The surface that the binder covers is mostly helical, with exposed aliphatic and aromatic side chains bordered by charged ones. It belongs to a DNA primase/nucleoside triphosphatase C-terminal domain-containing protein from Bacillus. All structures and effects on binding described here are computed, and none has been tested by experiment.

The target sequence is: MNNEVVRSKLTEIKKLKKIIAEYENKSRKRNTQDIRSVQVFINSNYEKSFYNDTEKFVDLYNEYKEWCKENEDMYRFSVISFEYYLHDLGFDIRKVSRSSNKFVFGIRKKGDSIAPKTNL

The starting design, a 74-residue minibinder, is: SRAEARARVERILARRPPRQREAGELAFEALAGDPAGLSPAEIRRISARMARMIYEEGLIFLREVLDILIEELQ

This is the structural model for those sequences.
Amino acid sequence: MNNEVVRSKLTEIKKLKKIIAEYENKSRKRNTQDIRSVQVFINSNYEKSFYNDTEKFVDLYNEYKEWCKENEDMYRFSVISFEYYLHDLGFDIRKVSRSSNKFVFGIRKKGDSIAPKTNL
Amino acid sequence: SRAEARARVERILARRPPRQREAGELAFEALAGDPAGLSPAEIRRISARMARMIYEEGLIFLREVLDILIEELQ
């Protein structure tokens, strides 16, 4: 076992503690809004795709926040919770080499498919 | 020690409803389990499931479990 795994465990524990604090602090909104917002957002606008189909994580979260403004019954999660919900939905999220940006893998926006060209 | 941490966690979980106990056991298995057992990606995936469960089941008690795990890992 290496220090990377121990660091990973400590990182996840600290994130989970922040999520518990968020849960405690936002009880009024949580009780009046739909907490399935990430799932609904993704299912409405995106679909699972080939692994190398990607979206920049920051852009996806910003779109989610704007979507929540237009869908007022939806509970808006923090960026930490949003990332976890994406992992729970089965998406891989990681930095790529030489980039400070994280990417969400295996995801494609609905309607971006280009139909095969019609052969004559 | 890990044995002491397990005993402490078991005492916390003993009084929890089945769904909450399941979440606490998952946390201990993933985060204090055998170092050779899980990759960082697997740990992250399980943590994501626990994050969802915090909201679905009201897992405030999990903070106590997580604090025990921090002590064990350090």

The binder meets the target mainly through helices 3 and 4. Each mutant is built on the running best, initially the starting design, and compared with it.

D34M on the binder lowers predicted binding sharply. Asp34 lies in a loop and makes no steady contact with the target, yet the mutant cannot be placed with confidence. No lost contact explains this, although the aspartate may help to shape the loop.

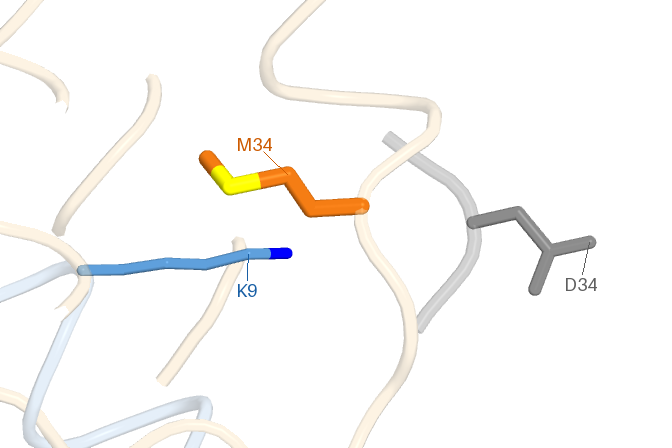
D34M, overlaid on the earlier pose near target Lys9, with the old side chain in gray, the new in orange and the target's residues in blue. These views use one predicted model apiece and draw its polar contacts as dashes; only those that persist from model to model count as bonds in the text.

I60L registers a large fall in predicted affinity. Either side chain at this helix 4 position rests against target Tyr23 and Glu24. Elsewhere, binder Tyr55 gains a hydrogen bond to target Glu22 and binder Leu69 meets target Ile13, while binder Arg52 leaves target Tyr85. These exchanges do not readily account for so large a loss.

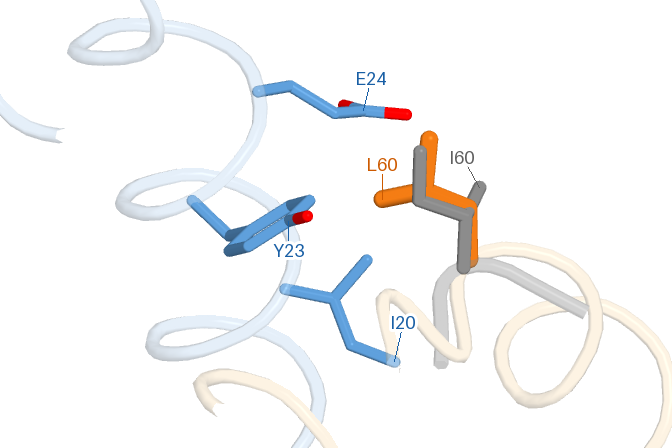
I60L beside target Ile20, Tyr23 and Glu24.

Should A48I and R49N be made together, recognition of the target is expected to deteriorate severely. In helix 3, Ala48 fits against target Tyr84, His87 and Asp88, and Arg49 grazes the same aspartate. The mutant has no reliable bound arrangement. A branched isoleucine may crowd a site suited to alanine, but the two mutations cannot be separated.

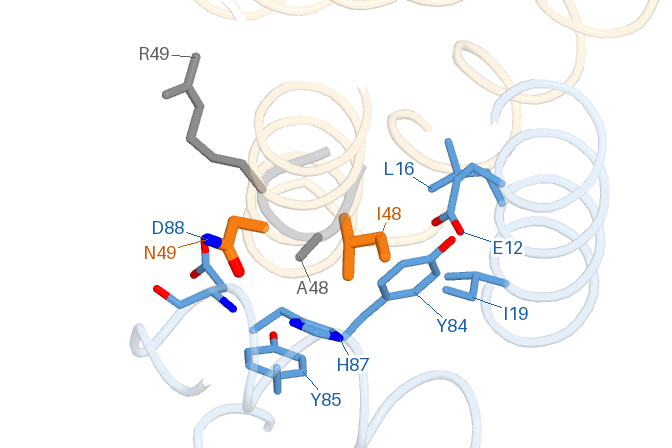
A48I and R49N, overlaid on the earlier pose near target Tyr84, His87 and Asp88.

The L38V mutant looks like a long step backward in the predictions. Both leucine and valine in this loop only brush target Val5. Binder Ser47 gains a hydrogen bond to target Glu12, but binder Ile54 and Tyr55 lose their packing on target Tyr23 and Arg30, respectively. The shorter side chain may therefore act indirectly, by altering how the binder sits.

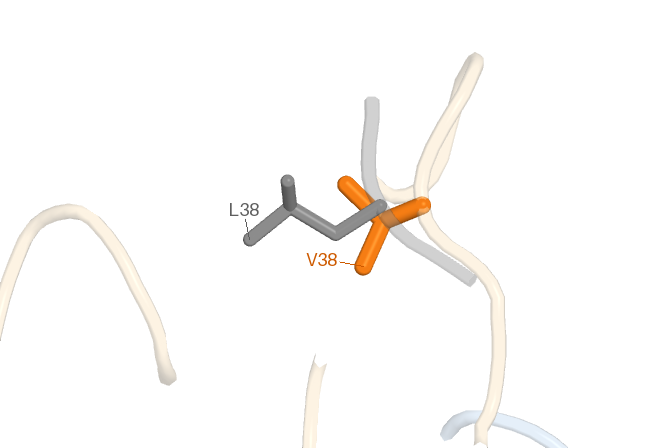
L38V, with the old binder overlaid on the new pose and no target residue close enough to draw.

Taken as a pair, R44T and G58L are predicted to bind the target far less tightly than the running best. Arg44 in helix 3 lies against target Glu12 and His87, and loop residue Gly58 scarcely reaches target Tyr23. No convincing complex emerges for the mutant. Glycine permits backbone turns that leucine disfavors, which offers one possible cause.

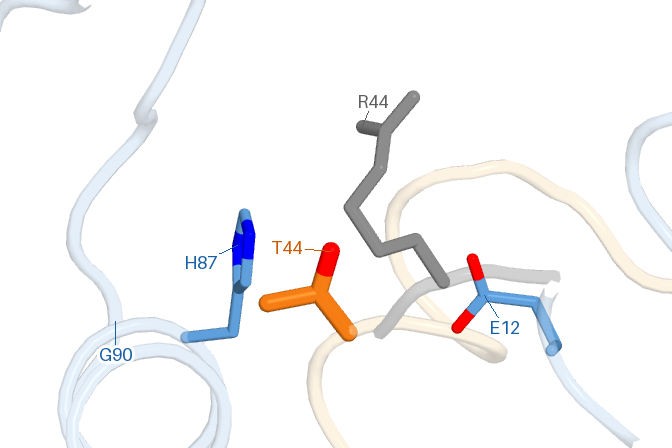
R44T, overlaid on the earlier pose near target Glu12, His87 and Gly90.

R44T with L69I on the binder raises predicted binding. Thr44 keeps the contact with target His87 and forms a hydrogen bond to target Glu12, whose carboxylate suits a hydroxyl donor. In helix 4, Ile69 settles against target Ile13, which Leu69 only skims. Neither mutation can be credited alone, and both are carried forward in the new running best. Since Thr44 is tolerated here, G58L becomes the likelier cause of the preceding loss.

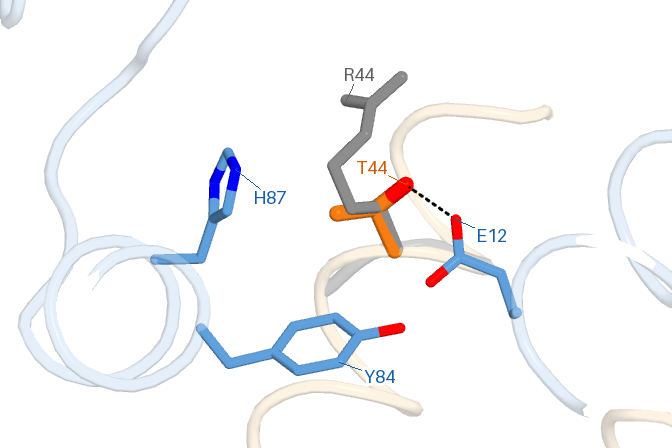
R44T beside target Glu12, Tyr84 and His87.

A30P with I43Y registers a steep drop in computed affinity. Ala30 in helix 2 lightly touches target Lys9, and Ile43 in helix 3 packs against target Lys9 and Glu12. The mutant's position on the target is uncertain. Proline could disrupt the helix, tyrosine could be too bulky for its site, or both could contribute.

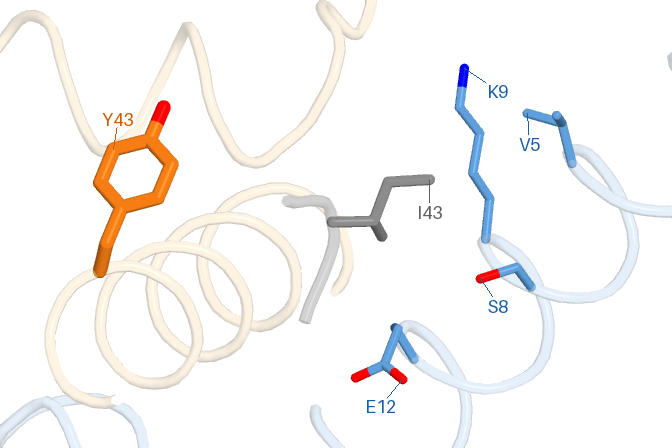
I43Y, overlaid on the earlier pose near target Val5, Ser8, Lys9 and Glu12.

Should Y55L and L62F be introduced, predicted recognition deteriorates greatly. Tyr55 in helix 3 nestles among target Ile19, Tyr23, Arg30, Ile35, Tyr75 and Phe77, with a hydrogen bond to Tyr75. Leu55, lacking both ring and hydroxyl, reaches only target Ile19, Glu22 and Phe77. Position 62 in helix 4 grazes target Ile20 with either side chain. Binder Glu56 gains contacts with target Ile35 and Tyr85, while binder Met50 and Ile54 release target Leu16 and Tyr23. Losing the tyrosine is the more plausible cause, though it is not isolated.

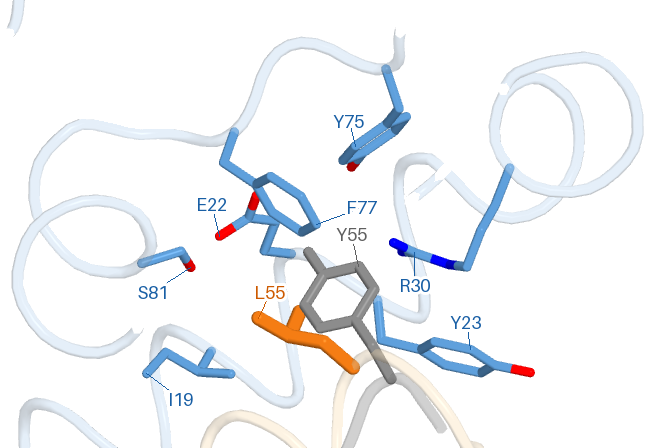
Y55L among target Ile19, Glu22, Tyr23, Arg30, Tyr75 and Phe77.

The A51M mutant looks like an improvement in modelled binding. Ala51 in helix 3 touches only target Tyr84, whereas Met51 also reaches target Ile19, Ser81 and Tyr85. Binder Ser47 gains a hydrogen bond to target Glu12 as well. The long, flexible methionine appears to fill a largely nonpolar space that alanine leaves open. A51M joins R44T and L69I in the running best.

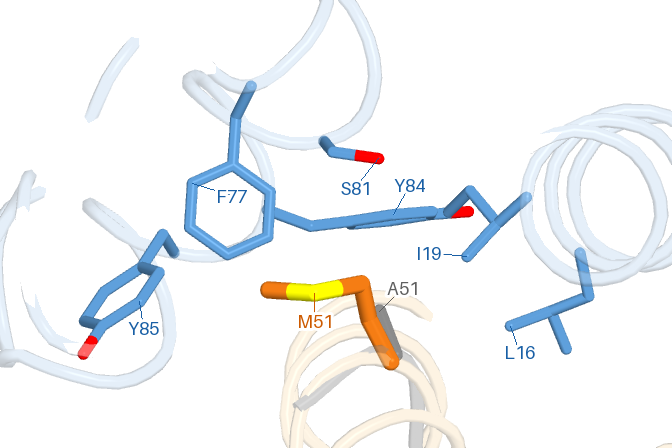
A51M among target Ile19, Ser81, Tyr84 and Tyr85.

Taken together, A48F and L66D are expected to bind the target much less tightly than the running best. Ala48 occupies its site against target Tyr84, His87 and Asp88, while Leu66 in helix 4 covers target Ile13, Leu16 and Lys17. The mutant yields no dependable complex. Phenylalanine may overfill the first site, and aspartate would bring a charge onto the mostly hydrophobic second.

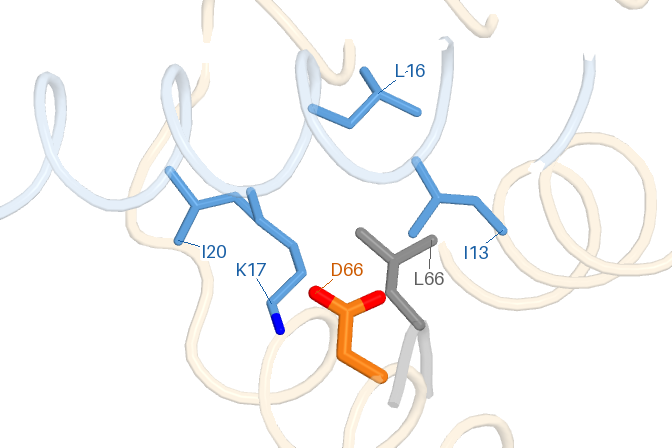
L66D, overlaid on the earlier pose near target Ile13, Leu16, Lys17 and Ile20.

G33K on the binder brings predicted binding far down. Gly33 lies in a loop just within reach of target Lys9, and the mutant cannot be confidently positioned. Repulsion between the lysines and the loss of glycine's backbone freedom are both reasonable explanations.

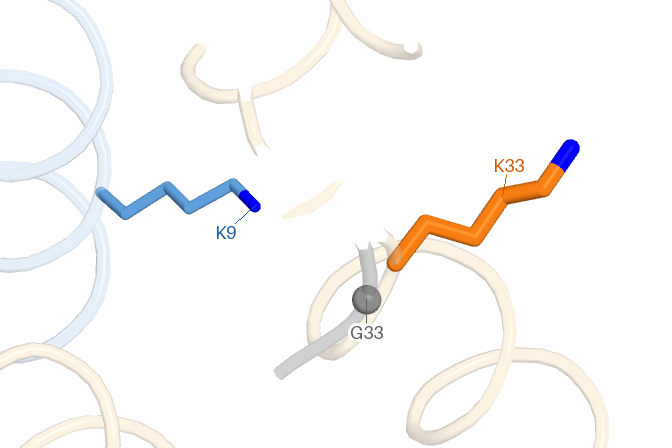
G33K, overlaid on the earlier pose near target Lys9.

R49S registers a large loss of predicted affinity. In the running best, Arg49 of helix 3 forms a salt bridge with target Asp88. Serine has neither the charge nor the length to replace it, which may be why the mutant finds no well-defined placement.

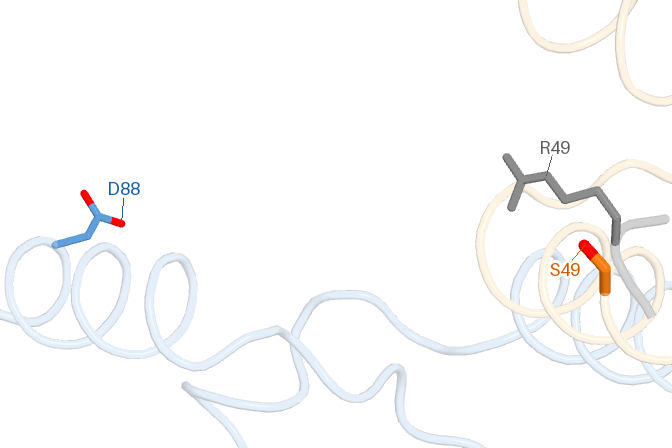
R49S beside target Asp88.

Should L31V and L38V be combined, recognition is predicted to worsen greatly. Leu31 in helix 2 rests on target Lys9 and Ile13, while Leu38 now has no stable target contact. The mutant's binding mode is unresolved. Valine may be too short at position 31, but L38V alone is already damaging in the starting design and could suffice here.

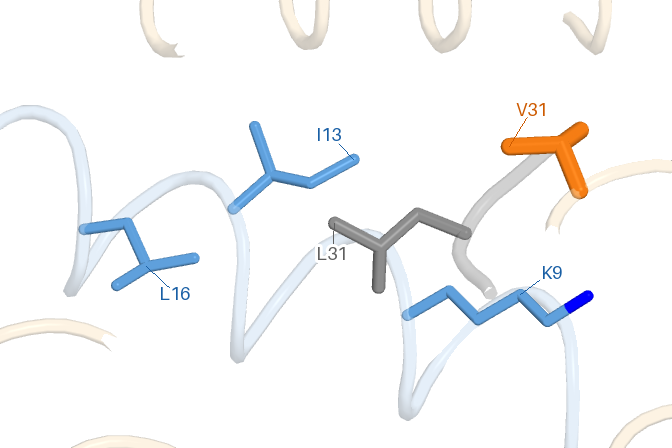
L31V, overlaid on the earlier pose near target Lys9, Ile13 and Leu16.

The P35F mutant looks like a major setback for predicted binding. Neither residue at this loop position holds a steady contact with the target, and the only change elsewhere is a new backbone hydrogen bond between binder Leu31 and target Lys9. The contacts leave this result unexplained.

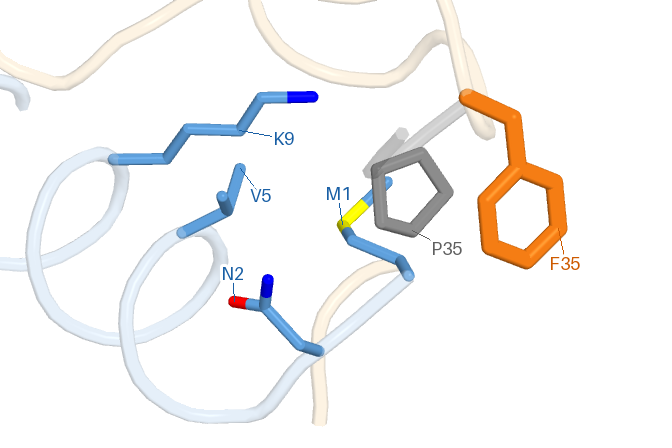
P35F near target Met1, Asn2, Val5 and Lys9.

Taken jointly, P40D and E57S, both in helix 3, are predicted to bind far more weakly than the running best. Position 40 only brushes target Ser8 before and after, and position 57 has no steady target partner in either form. Binder Ser47 gains packing on target Leu16, but binder Tyr55 loses its contact with target Arg30 and its hydrogen bond to target Tyr75. This loosening of the tyrosine may contribute, though it cannot be assigned to either mutation.

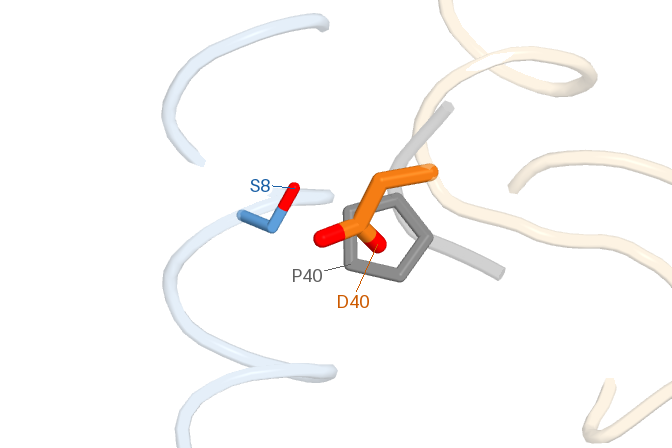
P40D beside target Ser8.

L31F on the binder leaves predicted binding about level. Phe31 retains leucine's contacts with target Lys9 and Ile13 and extends to target Glu12 and Leu16. It and binder Ala30 also form backbone hydrogen bonds to that lysine. However, binder Leu66 loses target Leu16, so the ring may largely redistribute existing packing. The mutation is not carried forward.

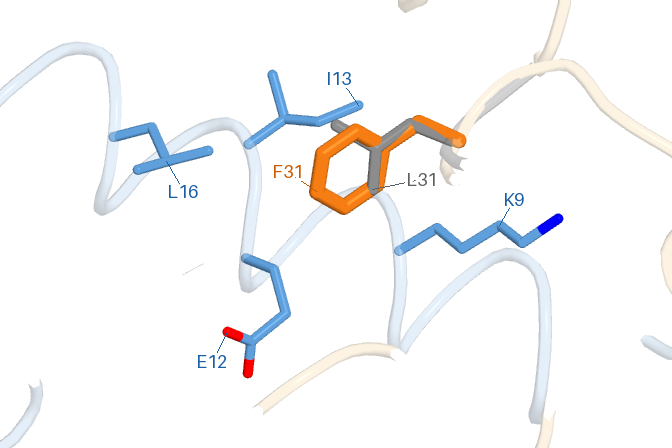
L31F beside target Lys9, Glu12, Ile13 and Leu16.

L62N registers a sharp decline in computed affinity. In the running best, Leu62 of helix 4 lies against target Ile20, whereas the polar Asn62 makes no lasting contact. Binder Ala48, Met51 and Tyr55 also lose target His87, Ser81 and Ile35, respectively. The leucine thus seems both to cover a nonpolar spot and to help keep helix 3 seated.

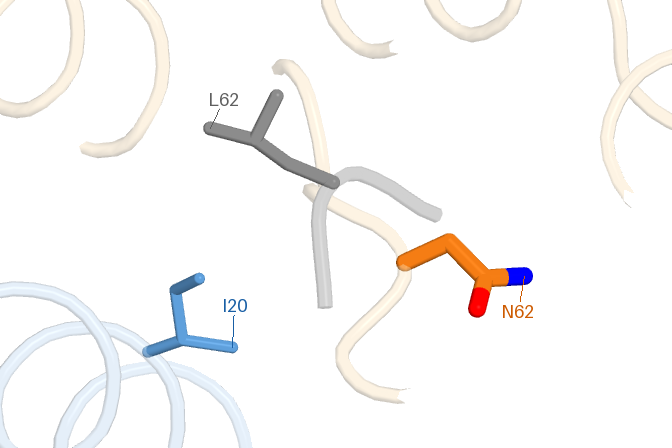
L62N beside target Ile20.

Should P35A be made, recognition is expected to continue essentially unaltered. Like proline, alanine in this loop makes no steady target contact, and the running best stays as it is. Proline itself appears dispensable, which suggests that the loss with P35F reflects the bulk or hydrophobicity of phenylalanine.

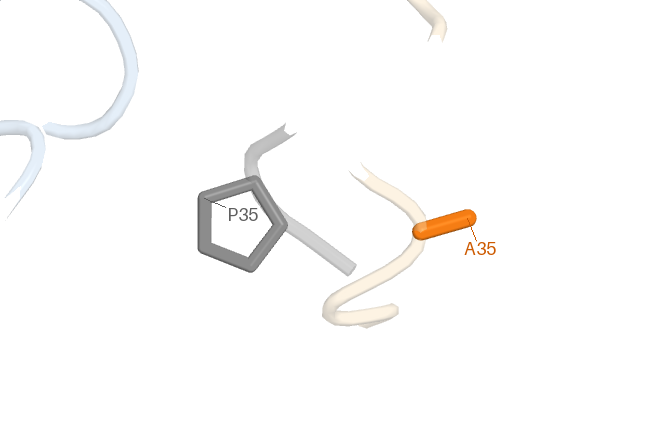
P35A, with the old binder overlaid on the new pose and no target residue near enough to show.

The best design overall carries R44T, A51M and L69I. Its interface is modelled with confidence, and it is predicted to bind far better than the starting design.

Its sequence is: SRAEARARVERILARRPPRQREAGELAFEALAGDPAGLSPAEITRISARMMRMIYEEGLIFLREVLDIIIEELQ

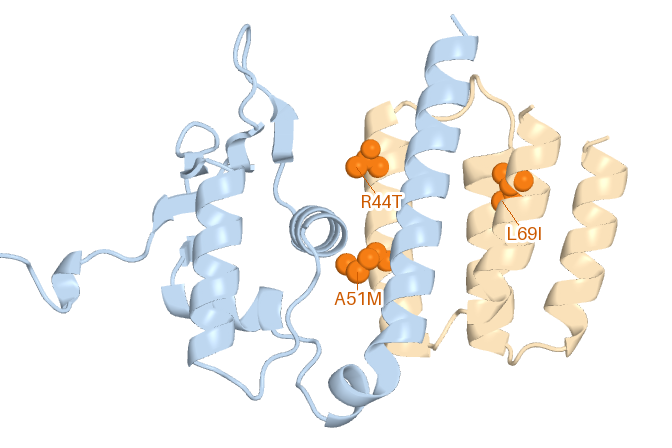
The whole final complex, with the target in pale blue, the binder in pale orange and the side chains that differ from the start as orange spheres.

For this target, the predictions favor a hydrophobic binding face edged with complementary polar groups. On helix 3, they favor a long, flexible Met51 between target Ile19, Tyr84 and Tyr85, the one gain traced to a single mutation. Paired mutations suggest keeping position 48 small and retaining Tyr55 against target Tyr23, Tyr75 and Phe77. On helix 4, aliphatic Ile60, Leu62, Leu66 and Ile69 cover the target from Ile13 to Glu24, and position 31 in helix 2 accepts leucine or phenylalanine. Around this core, the favored design has hydroxyl side chains at 44 and 47 near target Glu12, and arginines at 49 and 52 paired with target Asp88. The predictions disfavor polar residues in the hydrophobic face, removal of the charge at 49, and even the conservative I60L and L38V. They also argue against large replacements at binder positions 33 to 35, and probably 58, although these loops hardly touch the target.